Interviewer: The target is an EexN family lipoprotein from Flavobacteriales, and the sequence may be one domain of it.
Target: MKFKLFSIFALAIFATSSCSDPDAWDDEKKQVLIDKCDTEIYDCDCYVKTTVEAFPKAQDYNKTLENESANADAVEAYYQKLDGCMTE
Starting nanobody, numbered straight along the chain: QVQLVESGGGLVQAGGSLRLSCVVSGSFSKYKIMGWYRQAPGKQRELVAAITTFGATRYVDSVKGRFTISKDNAKKTVYLQMNSLKPEDTADYFCNLANMRNFGDQVWGQGTQVTVSS

A model of the two together, with the target as the first chain:
Amino acid sequence: MKFKLFSIFALAIFATSSCSDPDAWDDEKKQVLIDKCDTEIYDCDCYVKTTVEAFPKAQDYNKTLENESANADAVEAYYQKLDGCMTE
Amino acid sequence: QVQLVESGGGLVQAGGSLRLSCVVSGSFSKYKIMGWYRQAPGKQRELVAAITTFGATRYVDSVKGRFTISKDNAKKTVYLQMNSLKPEDTADYFCNLANMRNFGDQVWGQGTQVTVSS
Repeated sequence: MKFKLFSIFALAIFATSSCSDPDAWDDEKKQVLIDKCDTEIYDCDCYVKTTVEAFPKAQDYNKTLENESANADAVEAYYQKLDGCMTE
Repeated sequence: QVQLVESGGGLVQAGGSLRLSCVVSGSFSKYKIMGWYRQAPGKQRELVAAITTFGATRYVDSVKGRFTISKDNAKKTVYLQMNSLKPEDTADYFCNLANMRNFGDQVWGQGTQVTVSS
């Protein structure tokens, strides 16, 4: 019993370490997108899905959008896809 | 800095029409969403209509078919054409610019009063 409990505790530590993958769209990063979305304007589930599809690596979202003028074509294409999430 | 100035409000009979204008001054390129909101006495401010720089629009159900949002990029102006006005449309109307990636980043106008008499 003590042996099994110790093993479970060790596995939980390893699991938390792997959750910091900068390329992964984890629940925390998706929640940041939701918090910045306006439900009066968008279907915010669509907004998140569209963002993840446009930027499969989460760190590429930040890198591309931190300098919109340097990435104008990619940024414009992304914003045009978001128009599809304006319901009604 | 960005400033918004609304005009075109006033008193109108039910069934009448008004056109609101919102003139934008300053550099506003990061604000991809332009909107009209309204606030009646004792009520929360609510969305009326929004338009993106790429032409998508959204309307609240109560104004669909009666109101039309549009823009003129050369004049830096956003319009709200209001037709078939009802007493329930009486409110202060506010122009708004919003950042498509962060709705906490917004600019508001001062408002223009619309009063619809029966």
Every structure and outcome here is computed rather than measured, so real binding may differ from what the model predicts. The first variant carries T to N at position 57, in CDR2. How does it do?

Designer: It is predicted to be tolerated, scoring about level with the start, so the baseline stays as it is. The binder's T57 only grazes the target's M86 and E88, and N57 still grazes M86. Both side chains are small and polar, which probably explains why so little changes. Nearby, the backbone of the binder's A56 picks up an H-bond to the target's D83, with no visible benefit.

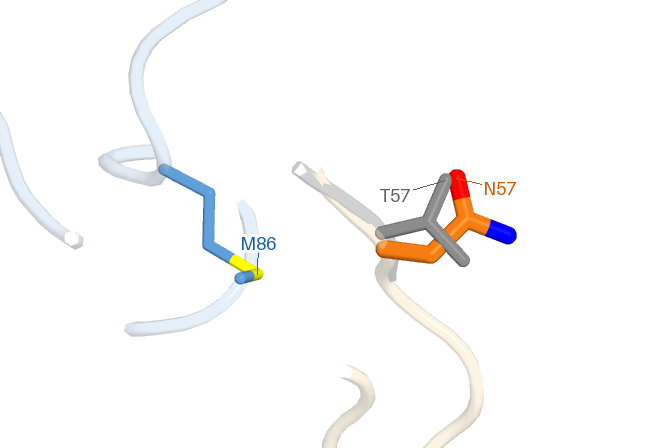
T to N at position 57, with the old side chain in gray, the new one in orange and the target's M86 in blue. Throughout, dashed lines are the polar contacts of just the one model drawn; a bond that most other predictions lack is treated as absent in the text.

Interviewer: Next, T to R at position 52, also in CDR2.

Designer: This one is predicted to be strongly damaging, and the baseline stands. T52 makes an H-bond to the target's D83 and rests against D83 and M86. With R52 the model cannot settle how the side chain sits. An arginine's charge should suit an aspartate, so the likelier problem is its size.

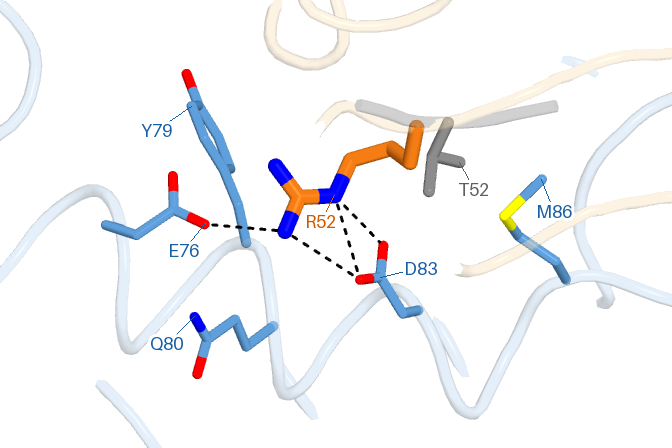
T to R at position 52, shown near the target's E76, Y79, Q80, D83 and M86.

Interviewer: What about I to K at position 33, in CDR1?

Designer: It underperforms the baseline in silico, by a plain margin, and is dropped. The binder's I33 sits against the target's Y42, while K33 leans on I41 instead. The binder's K32 gains a salt bridge with the target's E68, but R101 loses its own to that residue, along with its packing on Y79. Putting a charge where a greasy side chain met an aromatic ring is a plausible cause.

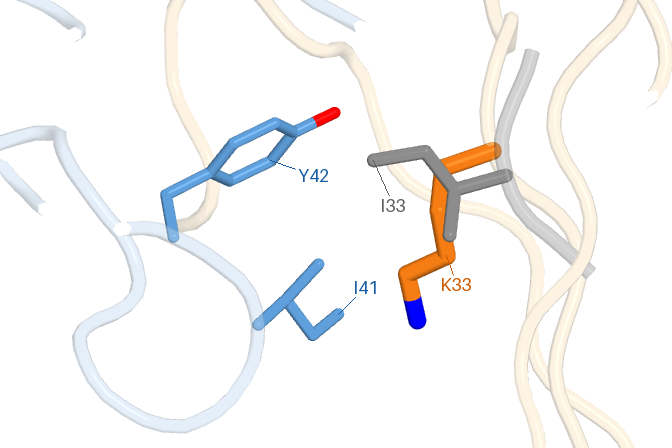
I to K at position 33, with the target's I41 and Y42.

Interviewer: Now a double variant: Y to K at position 59 in CDR2, with M to W at position 100 in CDR3.

Designer: The pair scores below the baseline, again plainly, and is not kept. The binder's Y59 hardly meets the target, and K59 has no steady contact. M100 packs on the target's Y79 and its backbone H-bonds to Y47. W100 packs on Y47, Y79 and L82, but that backbone bond goes, as does the backbone pairing between the binder's F103 and the target's K36. Tryptophan's bulk may be disturbing the loop, though this variant cannot separate the two mutations.

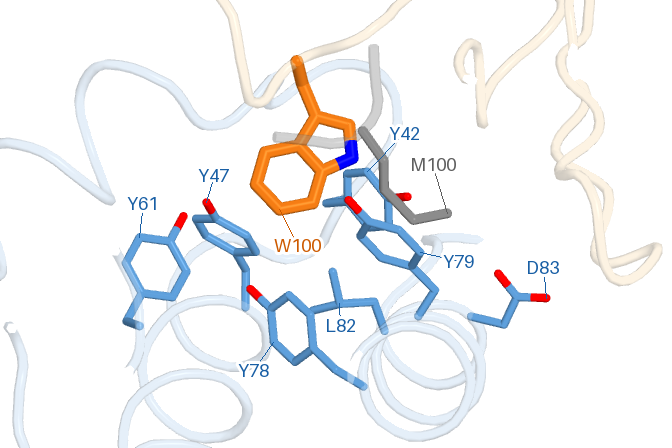
M to W at position 100, from the double variant, with the target's Y42, Y47, Y61, Y78, Y79, L82 and D83.

Interviewer: And Y to K at position 59 by itself?

Designer: Alone, it is predicted to be neutral, and the baseline is unchanged. Old and new side chains both just brush the target's E88, so there is little to gain or lose. That shifts suspicion in the double variant towards W100, or towards the combination.

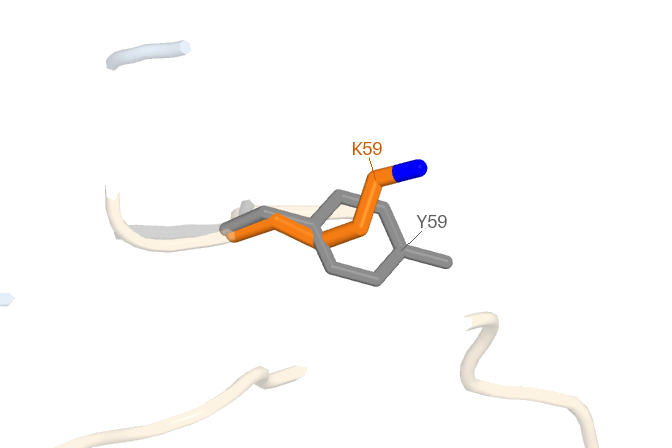
Y to K at position 59, where no target residue is close enough to be drawn.

Interviewer: Then F to Y at position 103, in CDR3.

Designer: Tolerated, according to the model: it ranks about even and is not carried forward. The binder's F103 pairs with the target's K36 backbone to backbone and packs on C37, D38, I41 and Y42. Y103 keeps the pairing but packs on K36 and D38 only. Keeping both the backbone bond and an aromatic ring may be what makes up for the narrower packing.

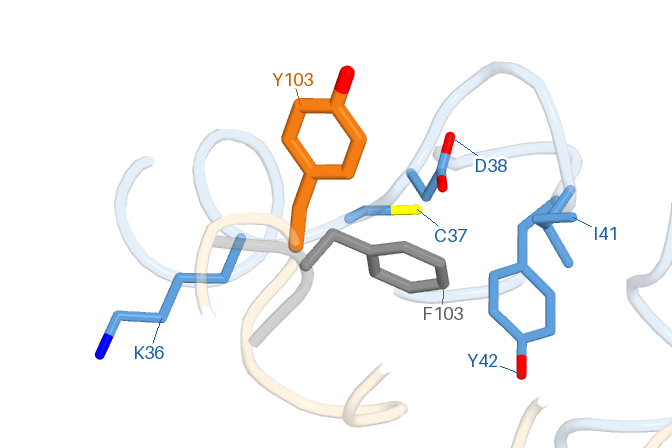
F to Y at position 103, with the target's K36, C37, D38, I41 and Y42.

Interviewer: Another double variant: I to V at position 33 and N to D at position 102, in CDR1 and CDR3.

Designer: Together they are predicted to be advantageous, and this variant becomes the new baseline. V33 touches the target's I41 and Y42 only lightly, where I33 packed on Y42. At position 102, asparagine barely reached the target's K36, whereas D102 packs on it. An acidic side chain beside a lysine is a sensible match in charge, but nothing here shows which mutation earns the gain.

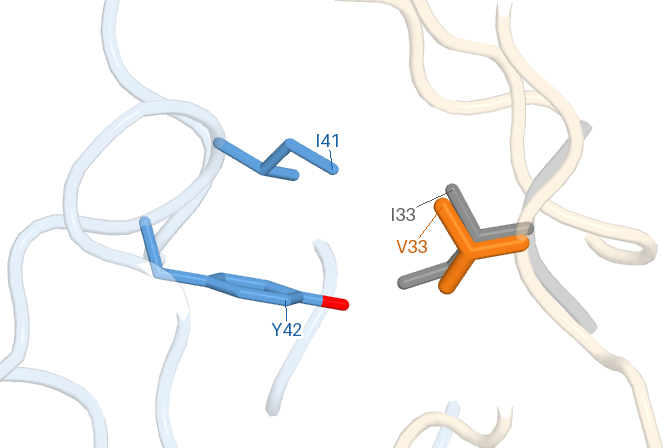
I to V at position 33, with the target's I41 and Y42.

Interviewer: On that baseline, F to V at position 54, in CDR2.

Designer: It scores below the baseline by a plain margin, so F54 stays. The phenylalanine lies against the target's E76, Y79 and Q80, and V54 keeps only Q80. Elsewhere, the binder's L47 loses its contacts with E40 and I41, and F103 its packing on I41. A smaller side chain without an aromatic ring probably fills this site less well.

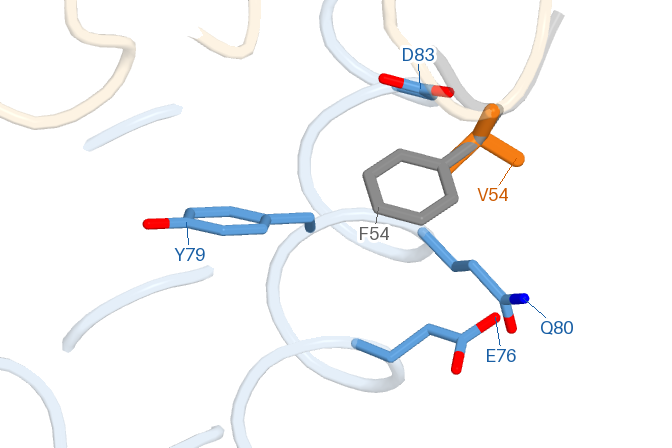
F to V at position 54, with the target's E76, Y79, Q80 and D83.

Interviewer: Back to position 52, this time T to E.

Designer: Strongly damaging in the predictions, and rejected. Again the model finds no reliable placement for the new side chain, and the threonine's H-bond to the target's D83 is gone. Glutamate would bring a negative charge towards an aspartate, but arginine, with the opposite charge, fails here too. Size is the explanation that fits both.

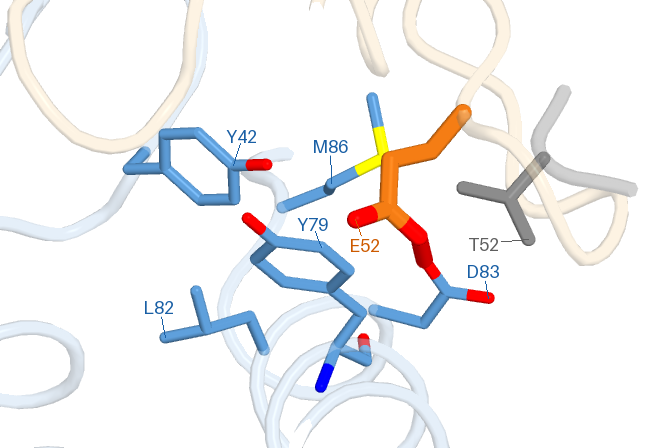
T to E at position 52, with the target's Y42, Y79, L82, D83 and M86.

Interviewer: Position 54 again, with F to I.

Designer: This variant falls far below the baseline in silico, and F54 remains. I54 still packs on the target's Y79 and Q80 but loses E76, and the same contacts of L47 and F103 disappear as with valine. Losing the aromatic ring fits both results. The contacts don't explain why isoleucine, which keeps more of them, does worse than valine.

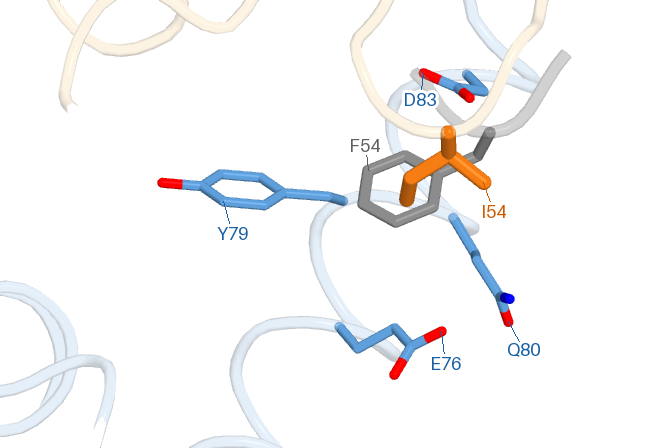
F to I at position 54, with the target's E76, Y79, Q80 and D83.

Interviewer: A pair next: T to I at position 52 and R to Y at position 101, the latter in CDR3.

Designer: The combination is predicted to be highly damaging, and the baseline holds. T52 gives up its contacts with the target's D83 and M86. R101 gives up packing on L65 and Y79 and a salt bridge with E68. Neither replacement settles into a trustworthy position, and the variant alone cannot say which mutation does the harm.

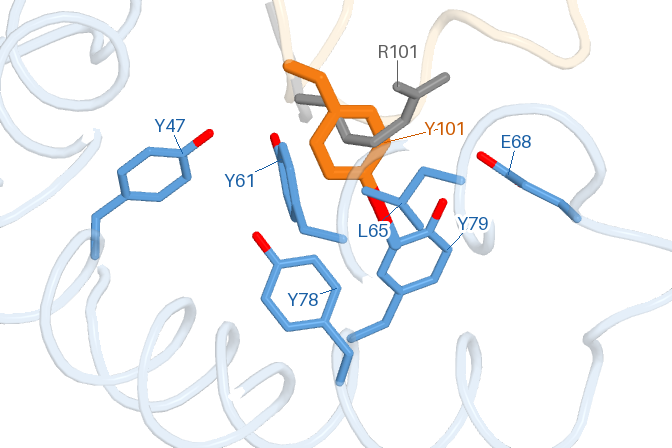
R to Y at position 101, from the double variant, with the target's Y47, Y61, L65, E68, Y78 and Y79.

Interviewer: Two neighbours in CDR2 now: G to K at position 55 and A to L at position 56.

Designer: This pair also ranks far below the baseline in the model's view, and goes no further. G55 just touches the target's D83, and A56 packs on it. Neither new side chain is placed with any confidence. Both mutations add bulk to a stretch of small residues, a likely cause, but the two are not tested apart.

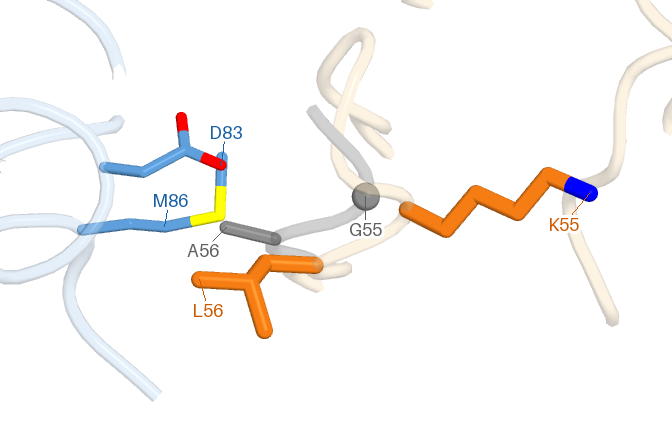
A to L at position 56 and G to K at position 55, with the target's D83 and M86.

Interviewer: And R to Y at position 101 on its own?

Designer: Predicted to be severely damaging, so the arginine stays. Y101 does find contacts: its backbone H-bonds to the target's Y47, and it packs on Y61 and L65. What it cannot replace is the salt bridge between R101 and E68. Losing a positive charge beside an acidic residue is the simplest reading.

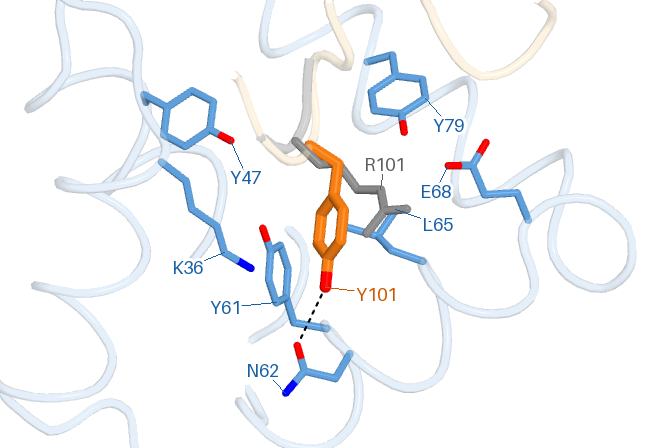
R to Y at position 101, with the target's K36, Y47, Y61, N62, L65, E68 and Y79.

Interviewer: Next, R to T at position 58, in CDR2.

Designer: It outperforms the baseline in silico by a plain margin and becomes the new one. The side chain of R58 H-bonds to the backbone of the target's E40 and packs on T87. T58 gives that up, packs on I41 and M86, and H-bonds to T87, both to its backbone and to its side chain. A short polar side chain seems to suit this spot better than a long charged one.

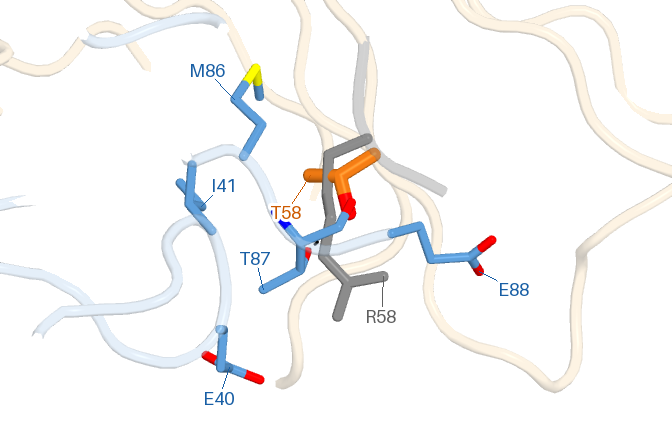
R to T at position 58, with the target's E40, I41, M86, T87 and E88.

Interviewer: Position 57 once more, with T to W.

Designer: It is predicted to be strongly damaging and is dropped. T57 only skims the target's M86 and T87, and the model has no dependable position for W57. Asparagine was tolerated here on the starting design, so the trouble is probably tryptophan's bulk.

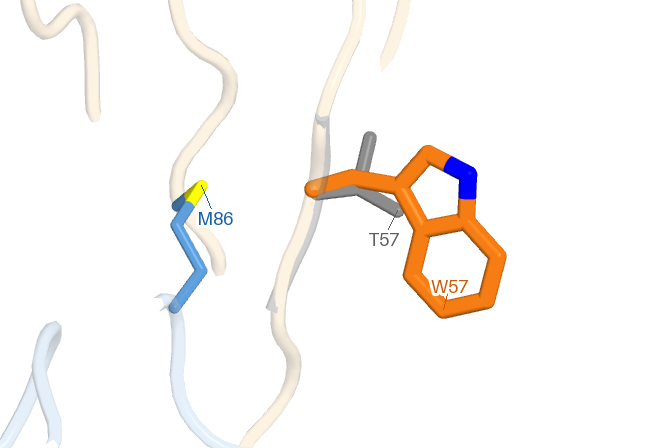
T to W at position 57, laid onto the earlier design's pose, with the target's M86.

Interviewer: With T58 in place, how does R to Y at position 101 fare?

Designer: It still scores below its baseline, though this time the drop is plain rather than large. R101 now H-bonds to Y79 and to the backbone of L65 on the target, packs on both residues, and keeps its salt bridge with E68. Y101 settles as before, against Y61 and L65 with a backbone H-bond to Y47. The lost charge remains the likely reason, and the arginine is kept.

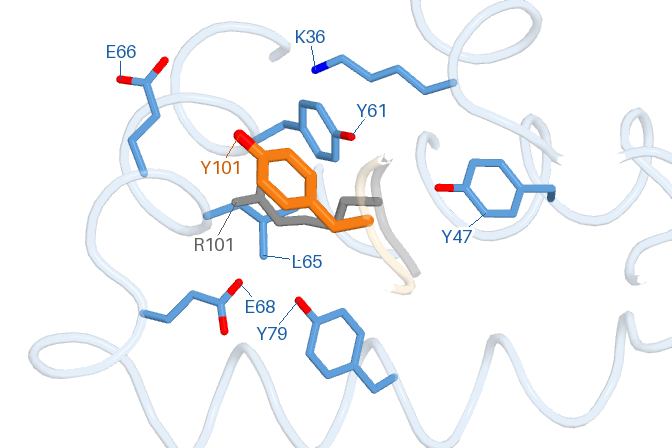
R to Y at position 101 on the T58 baseline, with the target's K36, Y47, Y61, L65, E66, E68 and Y79.

Interviewer: D to E at position 102 keeps the charge. Does the model mind?

Designer: Very much: it is predicted to be far worse, and D102 stays. Yet E102 still packs on the target's K36, and the binder's V33 even gains packing on I41. The contacts don't account for the fall. Glutamate's extra length is the obvious suspect, but no more than that.

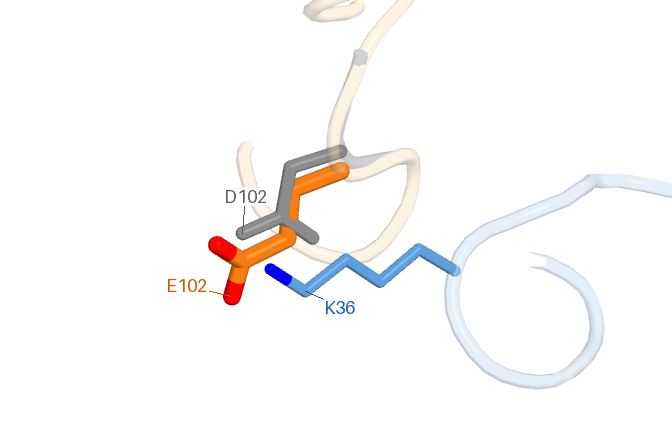
D to E at position 102, with the target's K36.

Interviewer: Now M to A at position 100.

Designer: This is predicted to be highly advantageous, well above the previous best, and it becomes the baseline. M100 packs on the target's Y42, Y79 and L82. A100 drops all of that but keeps the backbone H-bond to Y47. Around it, the binder's R101 trades its salt bridge with E68 for an H-bond and packing on Y61, while K32 forms a salt bridge with E68. The smaller side chain may simply give its neighbours room.

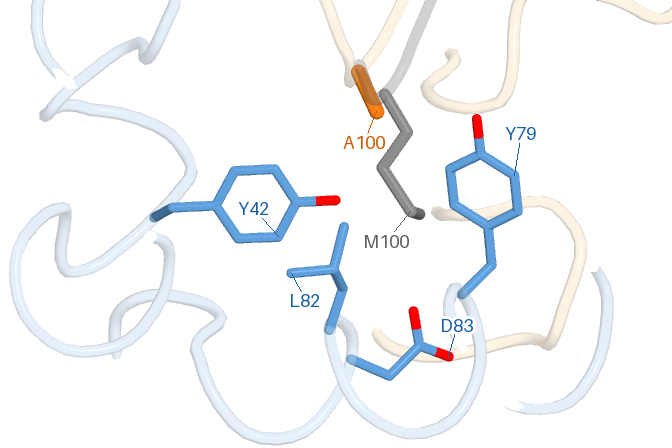
M to A at position 100, with the target's Y42, Y79, L82 and D83.

Interviewer: And A to L at position 100, on that new baseline?

Designer: The model puts it far below, so A100 stays. L100 keeps the backbone H-bond to the target's Y47 and adds packing on Y79. In exchange, R101 loses its contacts with Y61 and its H-bond to N62. That fits the idea that bulk at position 100 crowds the loop.

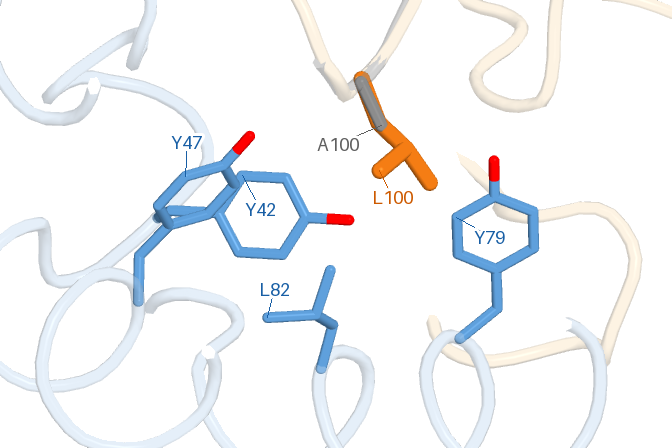
A to L at position 100, with the target's Y42, Y47, Y79 and L82.

Interviewer: Which design is the overall best, then?

Designer: The one with V33, T58, A100 and D102, predicted to be far better than the start.
Final design: QVQLVESGGGLVQAGGSLRLSCVVSGSFSKYKVMGWYRQAPGKQRELVAAITTFGATTYVDSVKGRFTISKDNAKKTVYLQMNSLKPEDTADYFCNLANARDFGDQVWGQGTQVTVSS

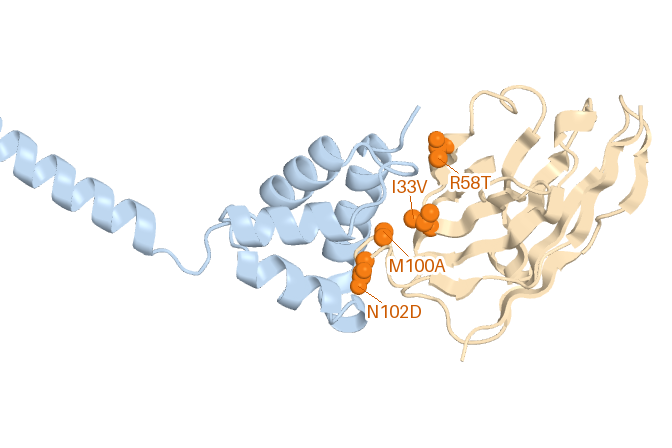
The whole final complex, with the target in pale blue, the binder in pale orange and the side chains that differ from the start as orange spheres.

Interviewer: What does this target want from a binder?

Designer: In CDR2, the predictions favor small residues around the target's D83 and M86. T52 H-bonds to D83, and the larger R and E both fail there. Bulk at positions 55 and 56 also looks risky, though only a pair was tried. Position 57 accepts N but not W, and position 58 prefers a short, polar T to R. Position 54 needs an aromatic F against E76, Y79 and Q80, since V and I both lose ground.

Interviewer: And the other loops?

Designer: In CDR3, position 100 favors a small A whose backbone bonds to Y47, and large side chains are best avoided. R101 should stay positively charged near E68, Y61 and L65, because Y loses on both baselines where it is tested alone. D102 suits K36, while E does not. Position 103 takes either F or Y, both of which keep the backbone pairing with K36. In CDR1, position 33 should avoid K. V works there, but it arrived together with D102, so its own share is unknown. K32, beside E68, was never varied, so its salt bridge is a feature to preserve rather than a tested rule.